# A nanobody against an Amycolatopsis SH3 domain-containing protein

The target is an SH3 domain-containing protein from Amycolatopsis, and the sequence used here may be just one domain of it.

Target sequence: MDCSHPHSNKDSASGRTTTVLRYRTGPQNNCTALGQAARGTLIYYHCWTSGESVGGVSTWTWGRVAGTQHEGWFSDKYLDDGGSTKKC

The binder is a nanobody (VHH) of 123 residues. Positions are numbered sequentially along each chain, without an antibody numbering scheme.

Starting design: QVQLVESGGGLVQAGGSLRLSCTASGRTSRIKVYAWFRQAPGKERDRVSAINTVLDRIWYHDSVKGRFTISRDNAKNTVYLQMNSLKPEDTAVYYCAASFFKFDTIDEDFFYWGQGTQVTVSS

Here is the predicted structure of the unmutated complex.
């Protein structure tokens, strides 16, 4: 598993973080955190891919933090609707 | 939050047919997987069938392949289980389940559950 995974803006959906949530360079917890979103932060989804299992959920969503230019991989475990439905 | 209500259970003779329905309400547009489970007296709950709406995949337990068909009507937020060629060993409480997560083999802890509907197949 690497910390640089392809992504593209395929999804117009959004969801909110259910906890304080770091977003990362790749879909693994050992990948560098690019930033951290507070609980309830709106994320505009781009696409999803498989990655490290977090609490029984092994899918991750690339998205942008609303109101910012910050993007990264968010574990779907902590997105209130389970993340994007568009495969990267 | 999702609520699931099953219907269509009952008593049927072996070789007969039943169609179970499961109507979802609440955050239904976020549901990615619907599944049917069953639990016979004294046994663990078994997964019978599932439909993954993101991957467009359908799964059946080997014991029901060719006899049971899962389908859905997205406009009605309803999933069906058509059960044909029923056998006494199909007797169980049948549960509808739904999940927001995308893969086919989701841990039971990640499902919302209906209350179940009894299916009894007499010989």
């Amino acid at each position: 598993m690497d910390c640089s995974h392809p992504h593209s803006n395929k999804d117009s959906a959004s969801g909110r973080t259910t906890t304080v949530l770091r977003y990362r360079t790749g879909p693994q917890n050992n990948c560098t955190a690019l930033g951290q979103a507070a609980r309830g932060t709106l994320i505009y989804y781009h696409c999803w891919t498989s990655g490290e299992s977090v609490g029984g959920v092994s899918t991750w969503t690339w998205g942008r933090v609303a109101g910012t230019q910050h993007e990264g991989w968010f574990s779907d475990k902590y997105l209130d609707d389970g993340g994007s439905t568009k495969k990267c | 939050q999702v609520q699931l209500v099953e219907s269509g259970g009952g008593l049927v003779q072996a070789g007969g047919s039943l169609r179970l329905s499961c109507t979802a309400s609440g955050r239904t547009s976020r549901i990615k997987v619907y599944a049917w489970f069953r639990q016979a007296p004294g046994k663990e709950r078994d997964r019978v069938s599932a439909i993954n709406t993101v991957l467009d995949r359908i799964w059946y337990h080997d014991s029901v392949k060719g006899r049971f068909t899962i389908s859905r009507d997205n406009a009605k937020n309803t999933v069906y289980l058509q059960m044909n060629s029923l056998k006494p060993e199909d007797t169980a409480v049948y549960y509808c389940a739904a999940s927001f997560f995308k893969f086919d083999t989701i841990d039971e802890d990640f499902f919302y559950w209906g209350q179940g509907t009894q299916v009894t197949v007499s010989s």

The site on the target combines strand residues Trp48, Ser50 and Thr59 with two loop regions. One runs from Gly55 to Ser58. The other, from Asp76 to Thr85, carries Lys77 and three aspartates. At the start, the binder's CDR1 faces target Asp80 and Asp81, CDR2 reaches Trp48 and Thr85, and CDR3 lies across the middle.

All structures here are computed, as is every verdict on whether a change helps, harms or preserves binding; none is measured. Each design is built from the current lead, the best so far, and compared with it.

## CDR3 and the neighbouring CDR2

The first design makes the change E108P in CDR3, and the modelled interaction gets stronger. Neither the old glutamate nor the new proline keeps a steady contact with the target, and binder Phe103 even loses its contact with target Thr59, so the contacts do not explain the gain. Proline may restrict the loop to a useful shape, or it may help to shed a negative charge near an aspartate-rich site. This design becomes the current lead.

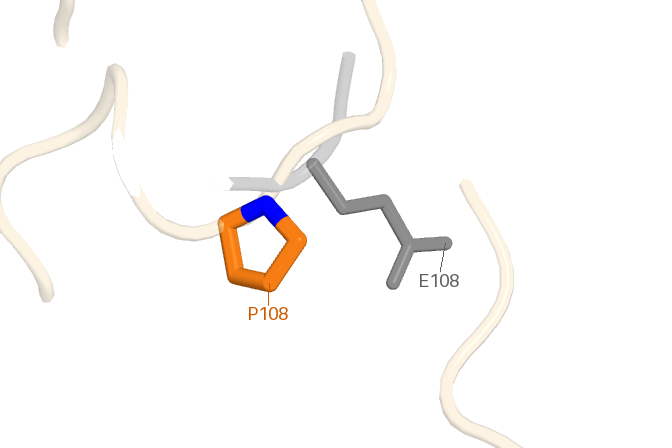
E108P in close-up, with the old side chain gray and the new one orange; target residues, blue in these views, are too distant to be drawn here. Dashes in these pictures mark polar contacts in a single prediction; the text goes by what most predictions agree on, which may be fewer bonds.

F101I and F103A together, both in CDR3, are predicted to be severely deleterious. In the lead, binder Phe101 rests against target Val57, Lys77 and Gly82, while Phe103 lies on Gly56 and Val57. With both rings gone, the model cannot place the nanobody reliably. Lost nonpolar surface is a likely cause, but this design cannot show which ring matters more. The lead is unchanged.

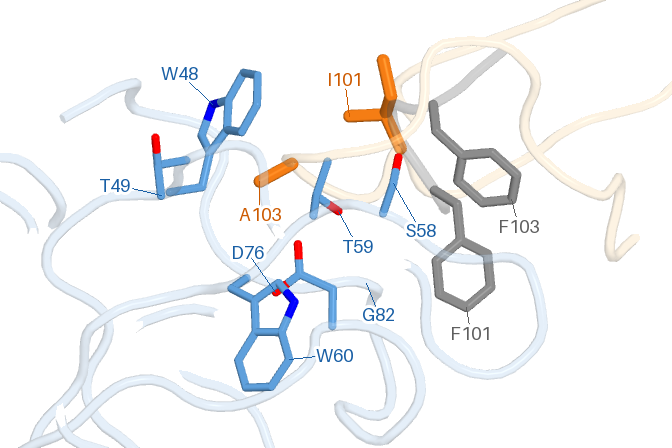
F101I and F103A laid onto the earlier pose, with target Trp48, Ser58, Thr59, Asp76 and Gly82 among the residues drawn.

With V54L in CDR2 and F110T in CDR3, the modelled interface improves. Binder Val54 touches target Trp48 and Thr85, whereas Leu54 keeps only Thr85. Binder Phe110 lies against Gly56 and Val57 in the lead, and the smaller Thr110 merely brushes those residues, Gly55 and Lys77.

Other contacts shift too. Binder Phe101 gains target Asp76, and Phe103 gains Trp48 and Thr59, while binder Lys32 leaves Thr85 and Leu55 leaves Trp48. The centre of CDR3 may be settling better at the expense of the edges, though neither change can be credited alone. Both are carried forward.

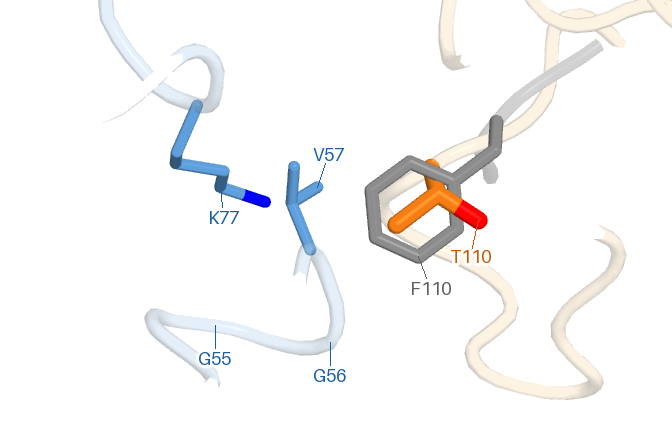
F110T beside target Gly55, Gly56, Val57 and Lys77.

F101S makes the nanobody far less likely to bind, by the model. The ring of binder Phe101 now sits among target Val57, Asp76, Lys77 and Gly82, and with serine there no dependable binding arrangement emerges. Charged residues such as lysine also offer nonpolar carbon atoms to a ring, and a small polar serine probably cannot cover that surface. Phe101 stays.

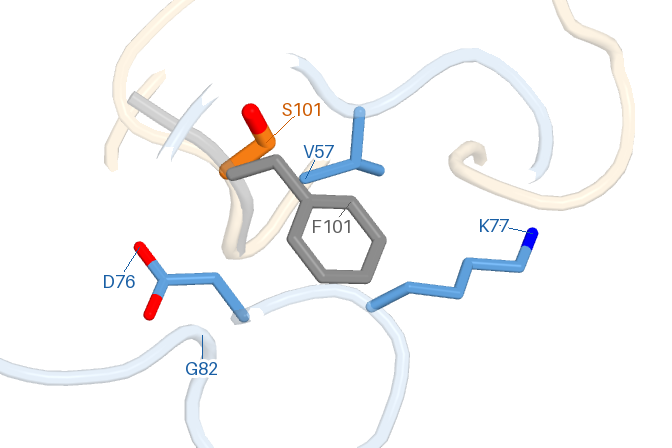
F101S laid onto the earlier pose, near target Val57, Asp76, Lys77 and Gly82.

The next design pairs K102D with D107S in CDR3, and the modelled interaction gets much weaker. Binder Lys102 lies against target Trp48 and Thr59, forms a salt bridge with Asp76, and hydrogen-bonds to the backbone of Gly82 and Ser84. Binder Asp107 only grazes Gly55 and Gly56. The variant has no well-defined position on the target.

The charge reversal is the likelier cause, since aspartate is short, would repel target Asp76 and cannot donate hydrogen bonds to backbone carbonyls. That is an inference, because the changes come together. Neither is kept.

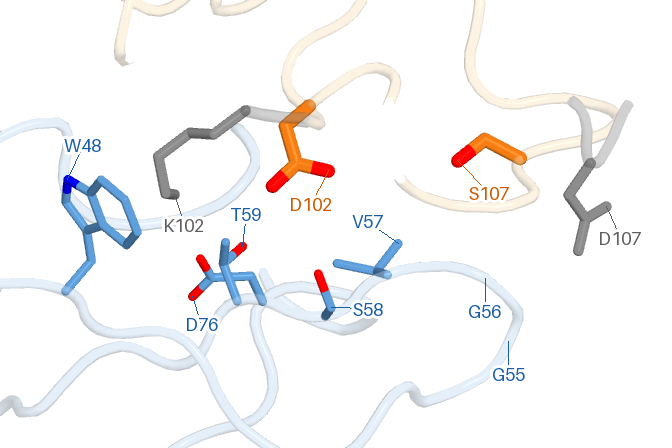
K102D and D107S, with target Trp48, Gly55, Gly56, Thr59 and Asp76 among the residues shown.

D107Q is predicted to be beneficial. Where binder Asp107 skims target Gly55 and Gly56, the longer, neutral glutamine settles against Gly56. Nearby, binder Asp109 gains a salt bridge with target Lys77. Glycine leaves its backbone exposed for a side chain to lie on, and removing one negative charge may also let Asp109 pair more readily with the lysine. Gln107 joins the lead.

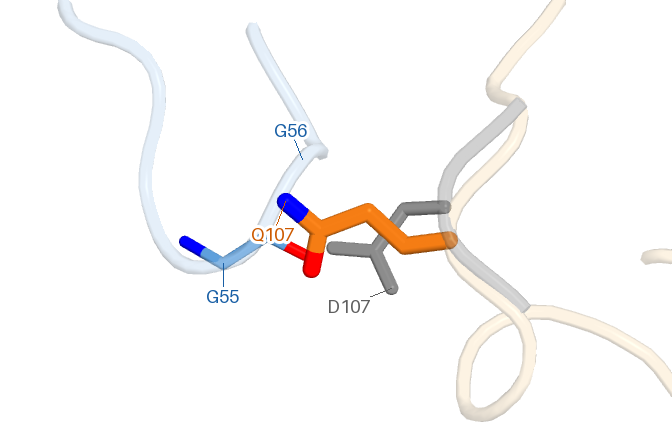
D107Q next to target Gly55 and Gly56.

## CDR1, CDR2 and the centre of CDR3

When R30E in CDR1 is combined with F101V in CDR3, the modelled interface deteriorates sharply. In the lead, binder Arg30 lies against target Asp81, forms a salt bridge with it and hydrogen-bonds to the backbone of Gly83. Glutamate would bring a like charge toward that aspartate, while valine would fill little of the space Phe101 occupies between Val57, Asp76, Lys77 and Gly82. The model finds no convincing placement, and either change could be responsible. Both are dropped.

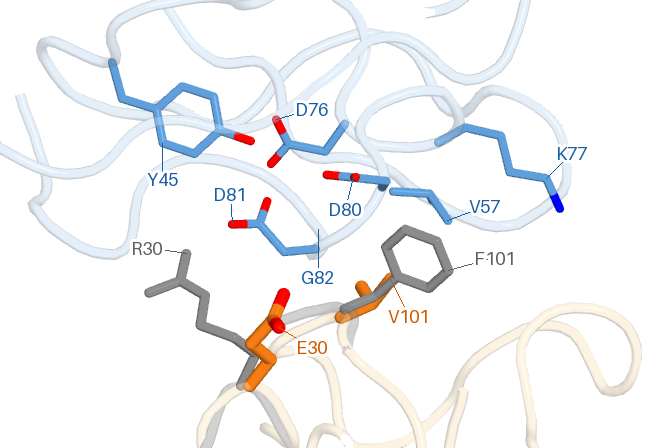
R30E and F101V laid onto the earlier pose, with target Val57, Asp76, Lys77, Asp80, Asp81 and Gly82 in view.

R30H makes the nanobody more likely to bind, by the model. Binder His30 still rests against target Asp81, but it has neither arginine's salt bridge nor its hydrogen bond to Gly83. The contacts therefore do not account for the gain. A compact ring may be easier to accommodate than a long, flexible arginine, and an exposed salt bridge often contributes little because water competes for both charges. This design is the new lead.

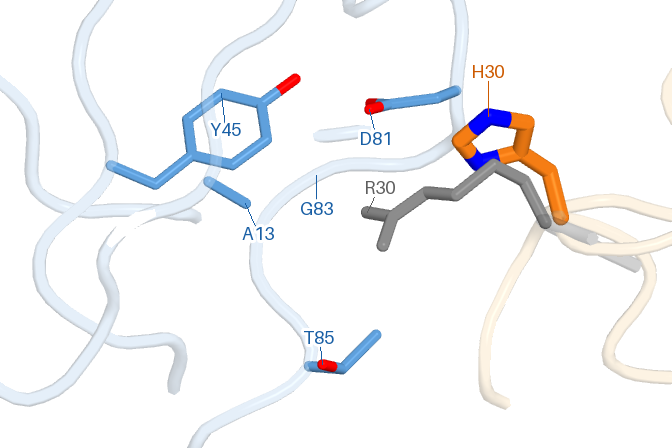
R30H near target Ala13, Tyr45, Asp81, Gly83 and Thr85.

L54K in CDR2 together with F101L in CDR3 is predicted to be strongly deleterious. Binder Leu54 has only a glancing contact with target Thr85 by now, whereas Phe101 keeps its seat among Val57, Asp76, Lys77 and Gly82. The variant cannot be positioned with any certainty. Leucine is hydrophobic but lacks a broad, flat face, which makes it the more plausible cause, although an effect of the new lysine cannot be excluded. The lead stands.

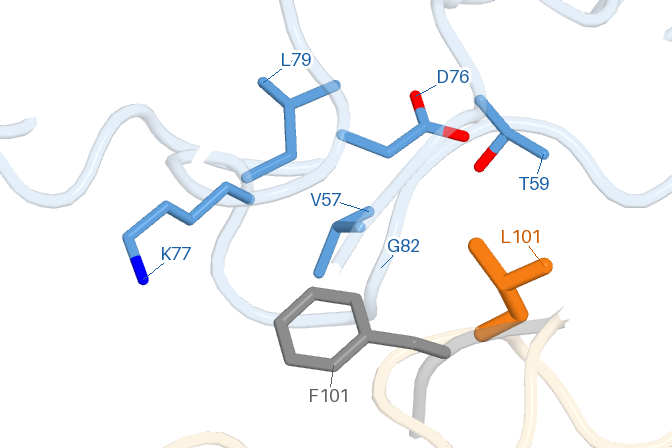
F101L with target Val57, Thr59, Asp76, Lys77, Leu79 and Gly82.

With F103W in CDR3, the modelled interaction gets weaker. Binder Trp103 touches target Trp48 and Thr59, just as phenylalanine does, so the larger ring finds no new partner. The contacts give no clear reason for the loss, but the indole may fit less comfortably against these strand residues. Phe103 is retained.

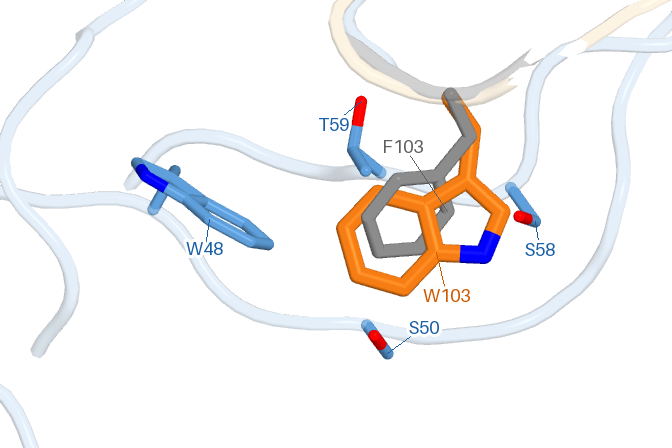
F103W beside target Trp48, Ser50, Ser58 and Thr59.

F101S, now made in a lead that carries Gln107 and His30, again leaves the nanobody far less likely to bind, by the model. Without the ring against target Val57, Asp76, Lys77 and Gly82, the complex has no settled geometry. The intervening gains evidently do not make up for its absence, and the serine is rejected.

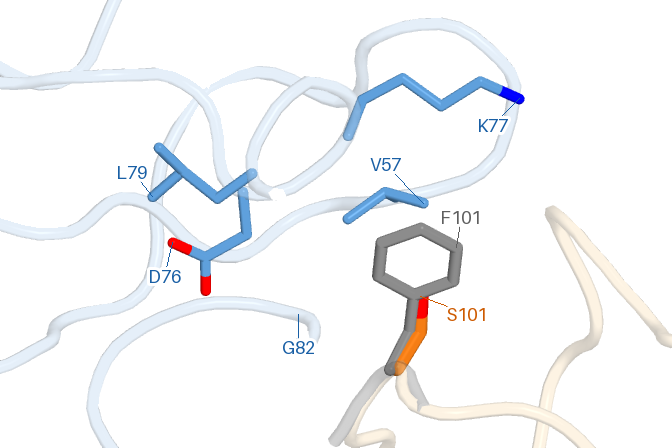
F101S laid onto the earlier pose, among target Val57, Asp76, Lys77, Leu79 and Gly82.

Under F101V plus K102D, the modelled interface deteriorates drastically. The pair removes both the binder's ring beside target Val57 and Lys77 and the lysine that links Trp48, Thr59, Asp76 and the backbone of Gly82 and Ser84. No reliable complex is obtained. Each change has appeared before with a similar result, but always with a partner, so their shares remain unknown. Neither enters the lead.

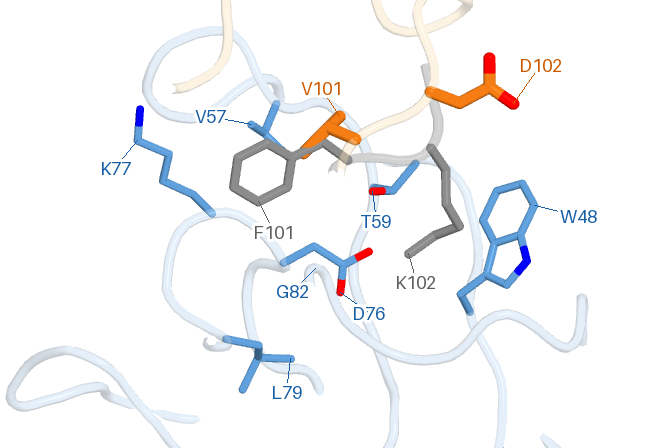
F101V and K102D laid onto the earlier pose, with target Trp48, Val57, Thr59, Asp76, Lys77 and Gly82 in view.

F101I on its own is predicted to be highly deleterious. Isoleucine keeps the position nonpolar, yet the model can no longer seat the binder against target Val57, Asp76, Lys77 and Gly82 with any assurance. This change would thus be enough to account for the earlier result with F101I and F103A. Hydrophobicity alone seems insufficient here, and the flat shape of phenylalanine probably matters. The lead keeps its ring.

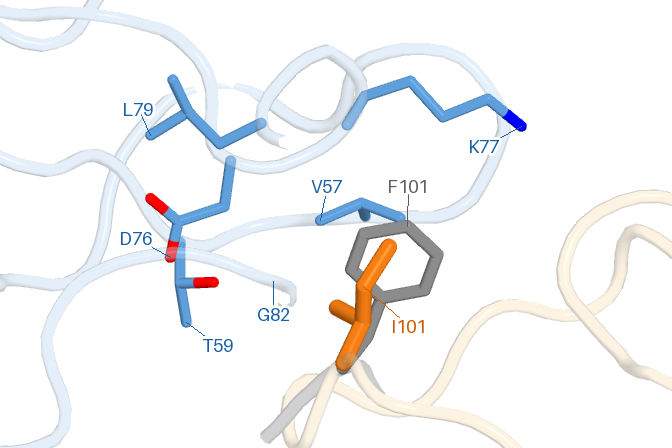
F101I laid onto the earlier pose, near target Val57, Thr59, Asp76, Lys77, Leu79 and Gly82.

## CDR3 along the two target loops

D109H weakens the modelled interaction. Binder Asp109 forms a salt bridge with target Lys77, and histidine trades it for a hydrogen bond to the backbone of Gly55. That bond apparently does not repay the lost charge pair. Unlike the salt bridge at binder position 30, this one seems worth having, and Asp109 remains.

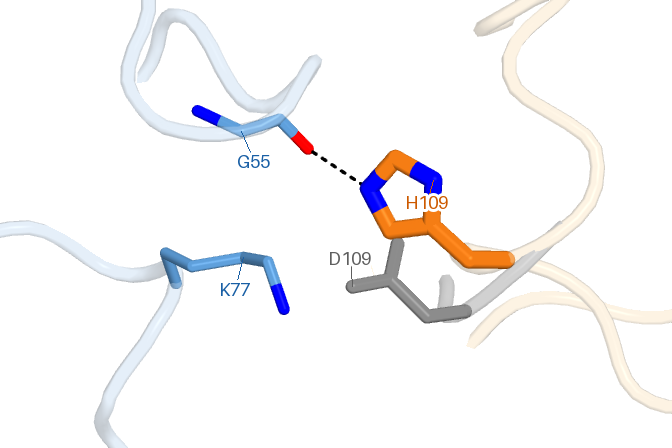
D109H with target Gly55 and Lys77.

F100L makes the nanobody less likely to bind, by the model. Binder Phe100 and its leucine replacement both lie against target Asp81, so the identity of the partner explains nothing. A ring may cover this part of the loop more fully than a branched side chain can. The change is not adopted.

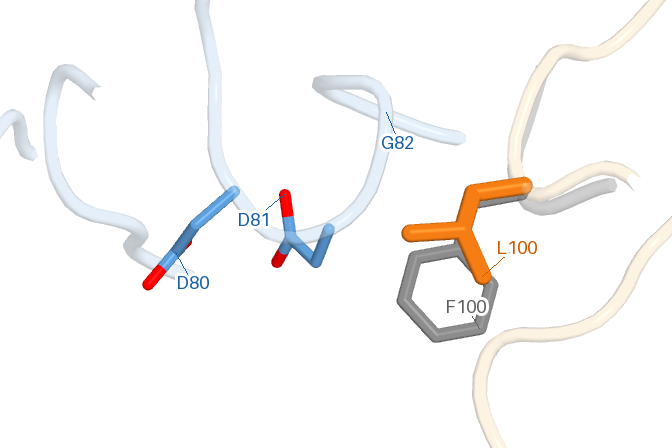
F100L beside target Asp80, Asp81 and Gly82.

The combination of T105G and D109E is predicted to be deleterious. Binder Thr105 hydrogen-bonds to the backbone of target Gly56, while glycine holds no lasting contact. Glu109 preserves the negative charge but only brushes Gly55 and Lys77, and the salt bridge is gone. The longer acid may be poorly positioned, and glycine may loosen the loop, but the two effects cannot be separated. The lead is unchanged.

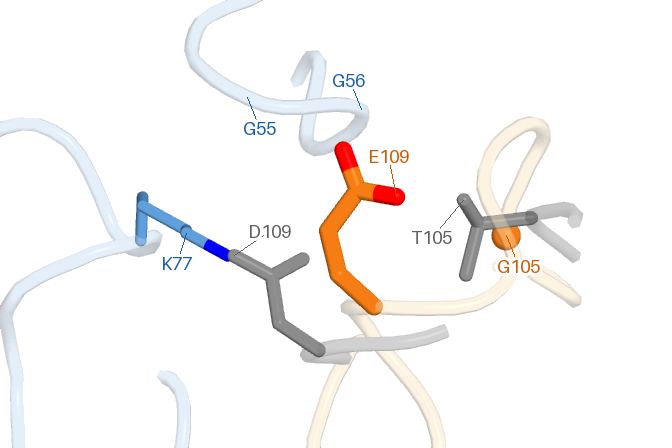
T105G and D109E near target Gly55, Gly56 and Lys77.

With F100I and F101W, the modelled interaction gets much weaker. Binder Ile100 keeps target Asp81 and adds Gly82, and Trp101 touches Val57, Asp76, Lys77 and Gly82 as phenylalanine does. Elsewhere, binder Arg27 loses its hydrogen bond to the backbone of target Asp80, and Asp109 loses its salt bridge with Lys77.

The new side chains may shift the binder enough to break these outlying bonds, though neither change is isolated. An aromatic residue at position 101 is compatible with a defined complex here, but the pair is discarded.

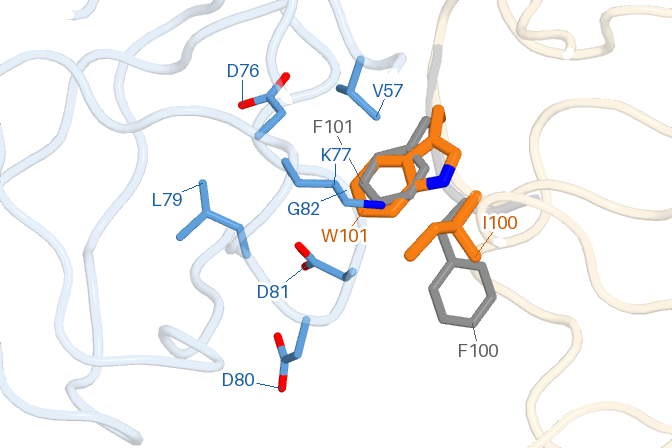
F100I and F101W among target Val57, Asp76, Lys77, Leu79, Asp80, Asp81 and Gly82.

F100Y with Q107S causes the modelled interface to deteriorate. Binder Tyr100 reaches target Asp80 as well as Asp81. Gln107 only skims Gly55 and Gly56 in the current lead, and serine does the same. The contacts do not explain the loss, which could come from placing a hydroxyl by the acidic loop or from shortening residue 107, and neither change is kept. Ser107 does allow a defined complex, which adds to the suspicion that K102D drove the earlier result with D107S.

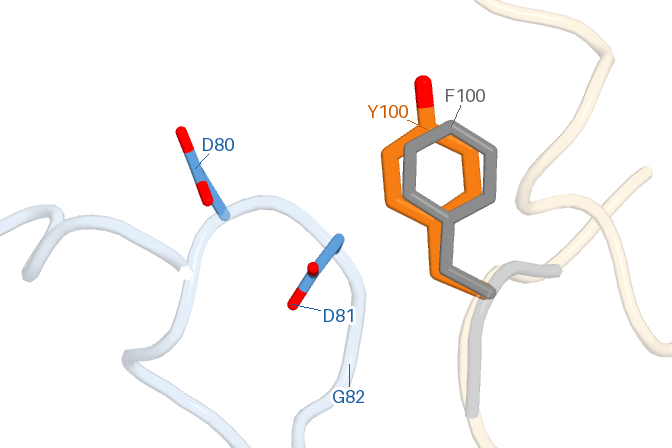
F100Y next to target Asp80, Asp81 and Gly82.

## The whole interface

The best design overall carries R30H, V54L, D107Q, E108P and F110T. It is predicted to bind far better than the starting design, and its interface is modelled with confidence.

Final design: QVQLVESGGGLVQAGGSLRLSCTASGRTSHIKVYAWFRQAPGKERDRVSAINTLLDRIWYHDSVKGRFTISRDNAKNTVYLQMNSLKPEDTAVYYCAASFFKFDTIQPDTFYWGQGTQVTVSS

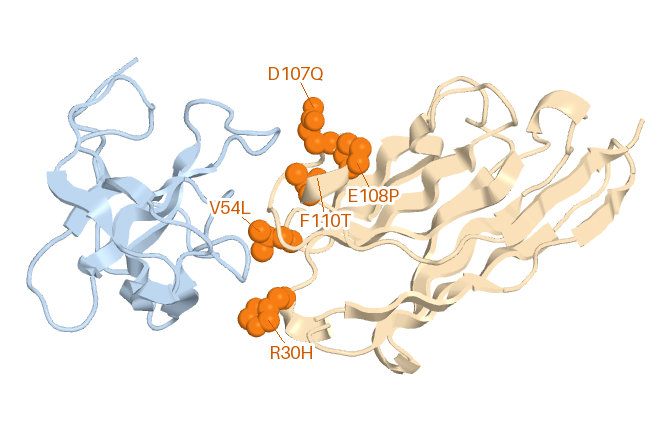
The whole final complex, with the target pale blue, the binder pale orange and the side chains that differ from the start as orange spheres.

The predictions favor a binder centred on CDR3 positions 100 to 103. The clearest preference is for phenylalanine at 101, among target Val57, Asp76, Lys77 and Gly82. Serine and isoleucine each cause a large predicted loss alone, as do the paired changes that include valine, leucine or tryptophan.

Lysine suits 102, where it can lie along target Trp48 and Thr59 and bring a positive charge to Asp76 and hydrogen bonds to the Gly82 and Ser84 backbone. Aspartate there looks best avoided, although it appears only in pairs. Phenylalanine is preferred to leucine at 100, against target Asp81, and to tryptophan at 103, against Trp48 and Thr59.

Around this core, the favored design uses Asp109 to pair with target Lys77 and Thr105 to bond to the Gly56 backbone. In CDR1, Arg27 and Lys32 bond to the backbone of target Asp80 and Asp81, respectively, and histidine does better than arginine at 30. The predictions also favor glutamine at 107 and proline at 108 over the original acids, and Leu54 with Thr110 as a pair. The gains all come from the margins of the site, while every design that alters the four central residues is predicted to bind less well.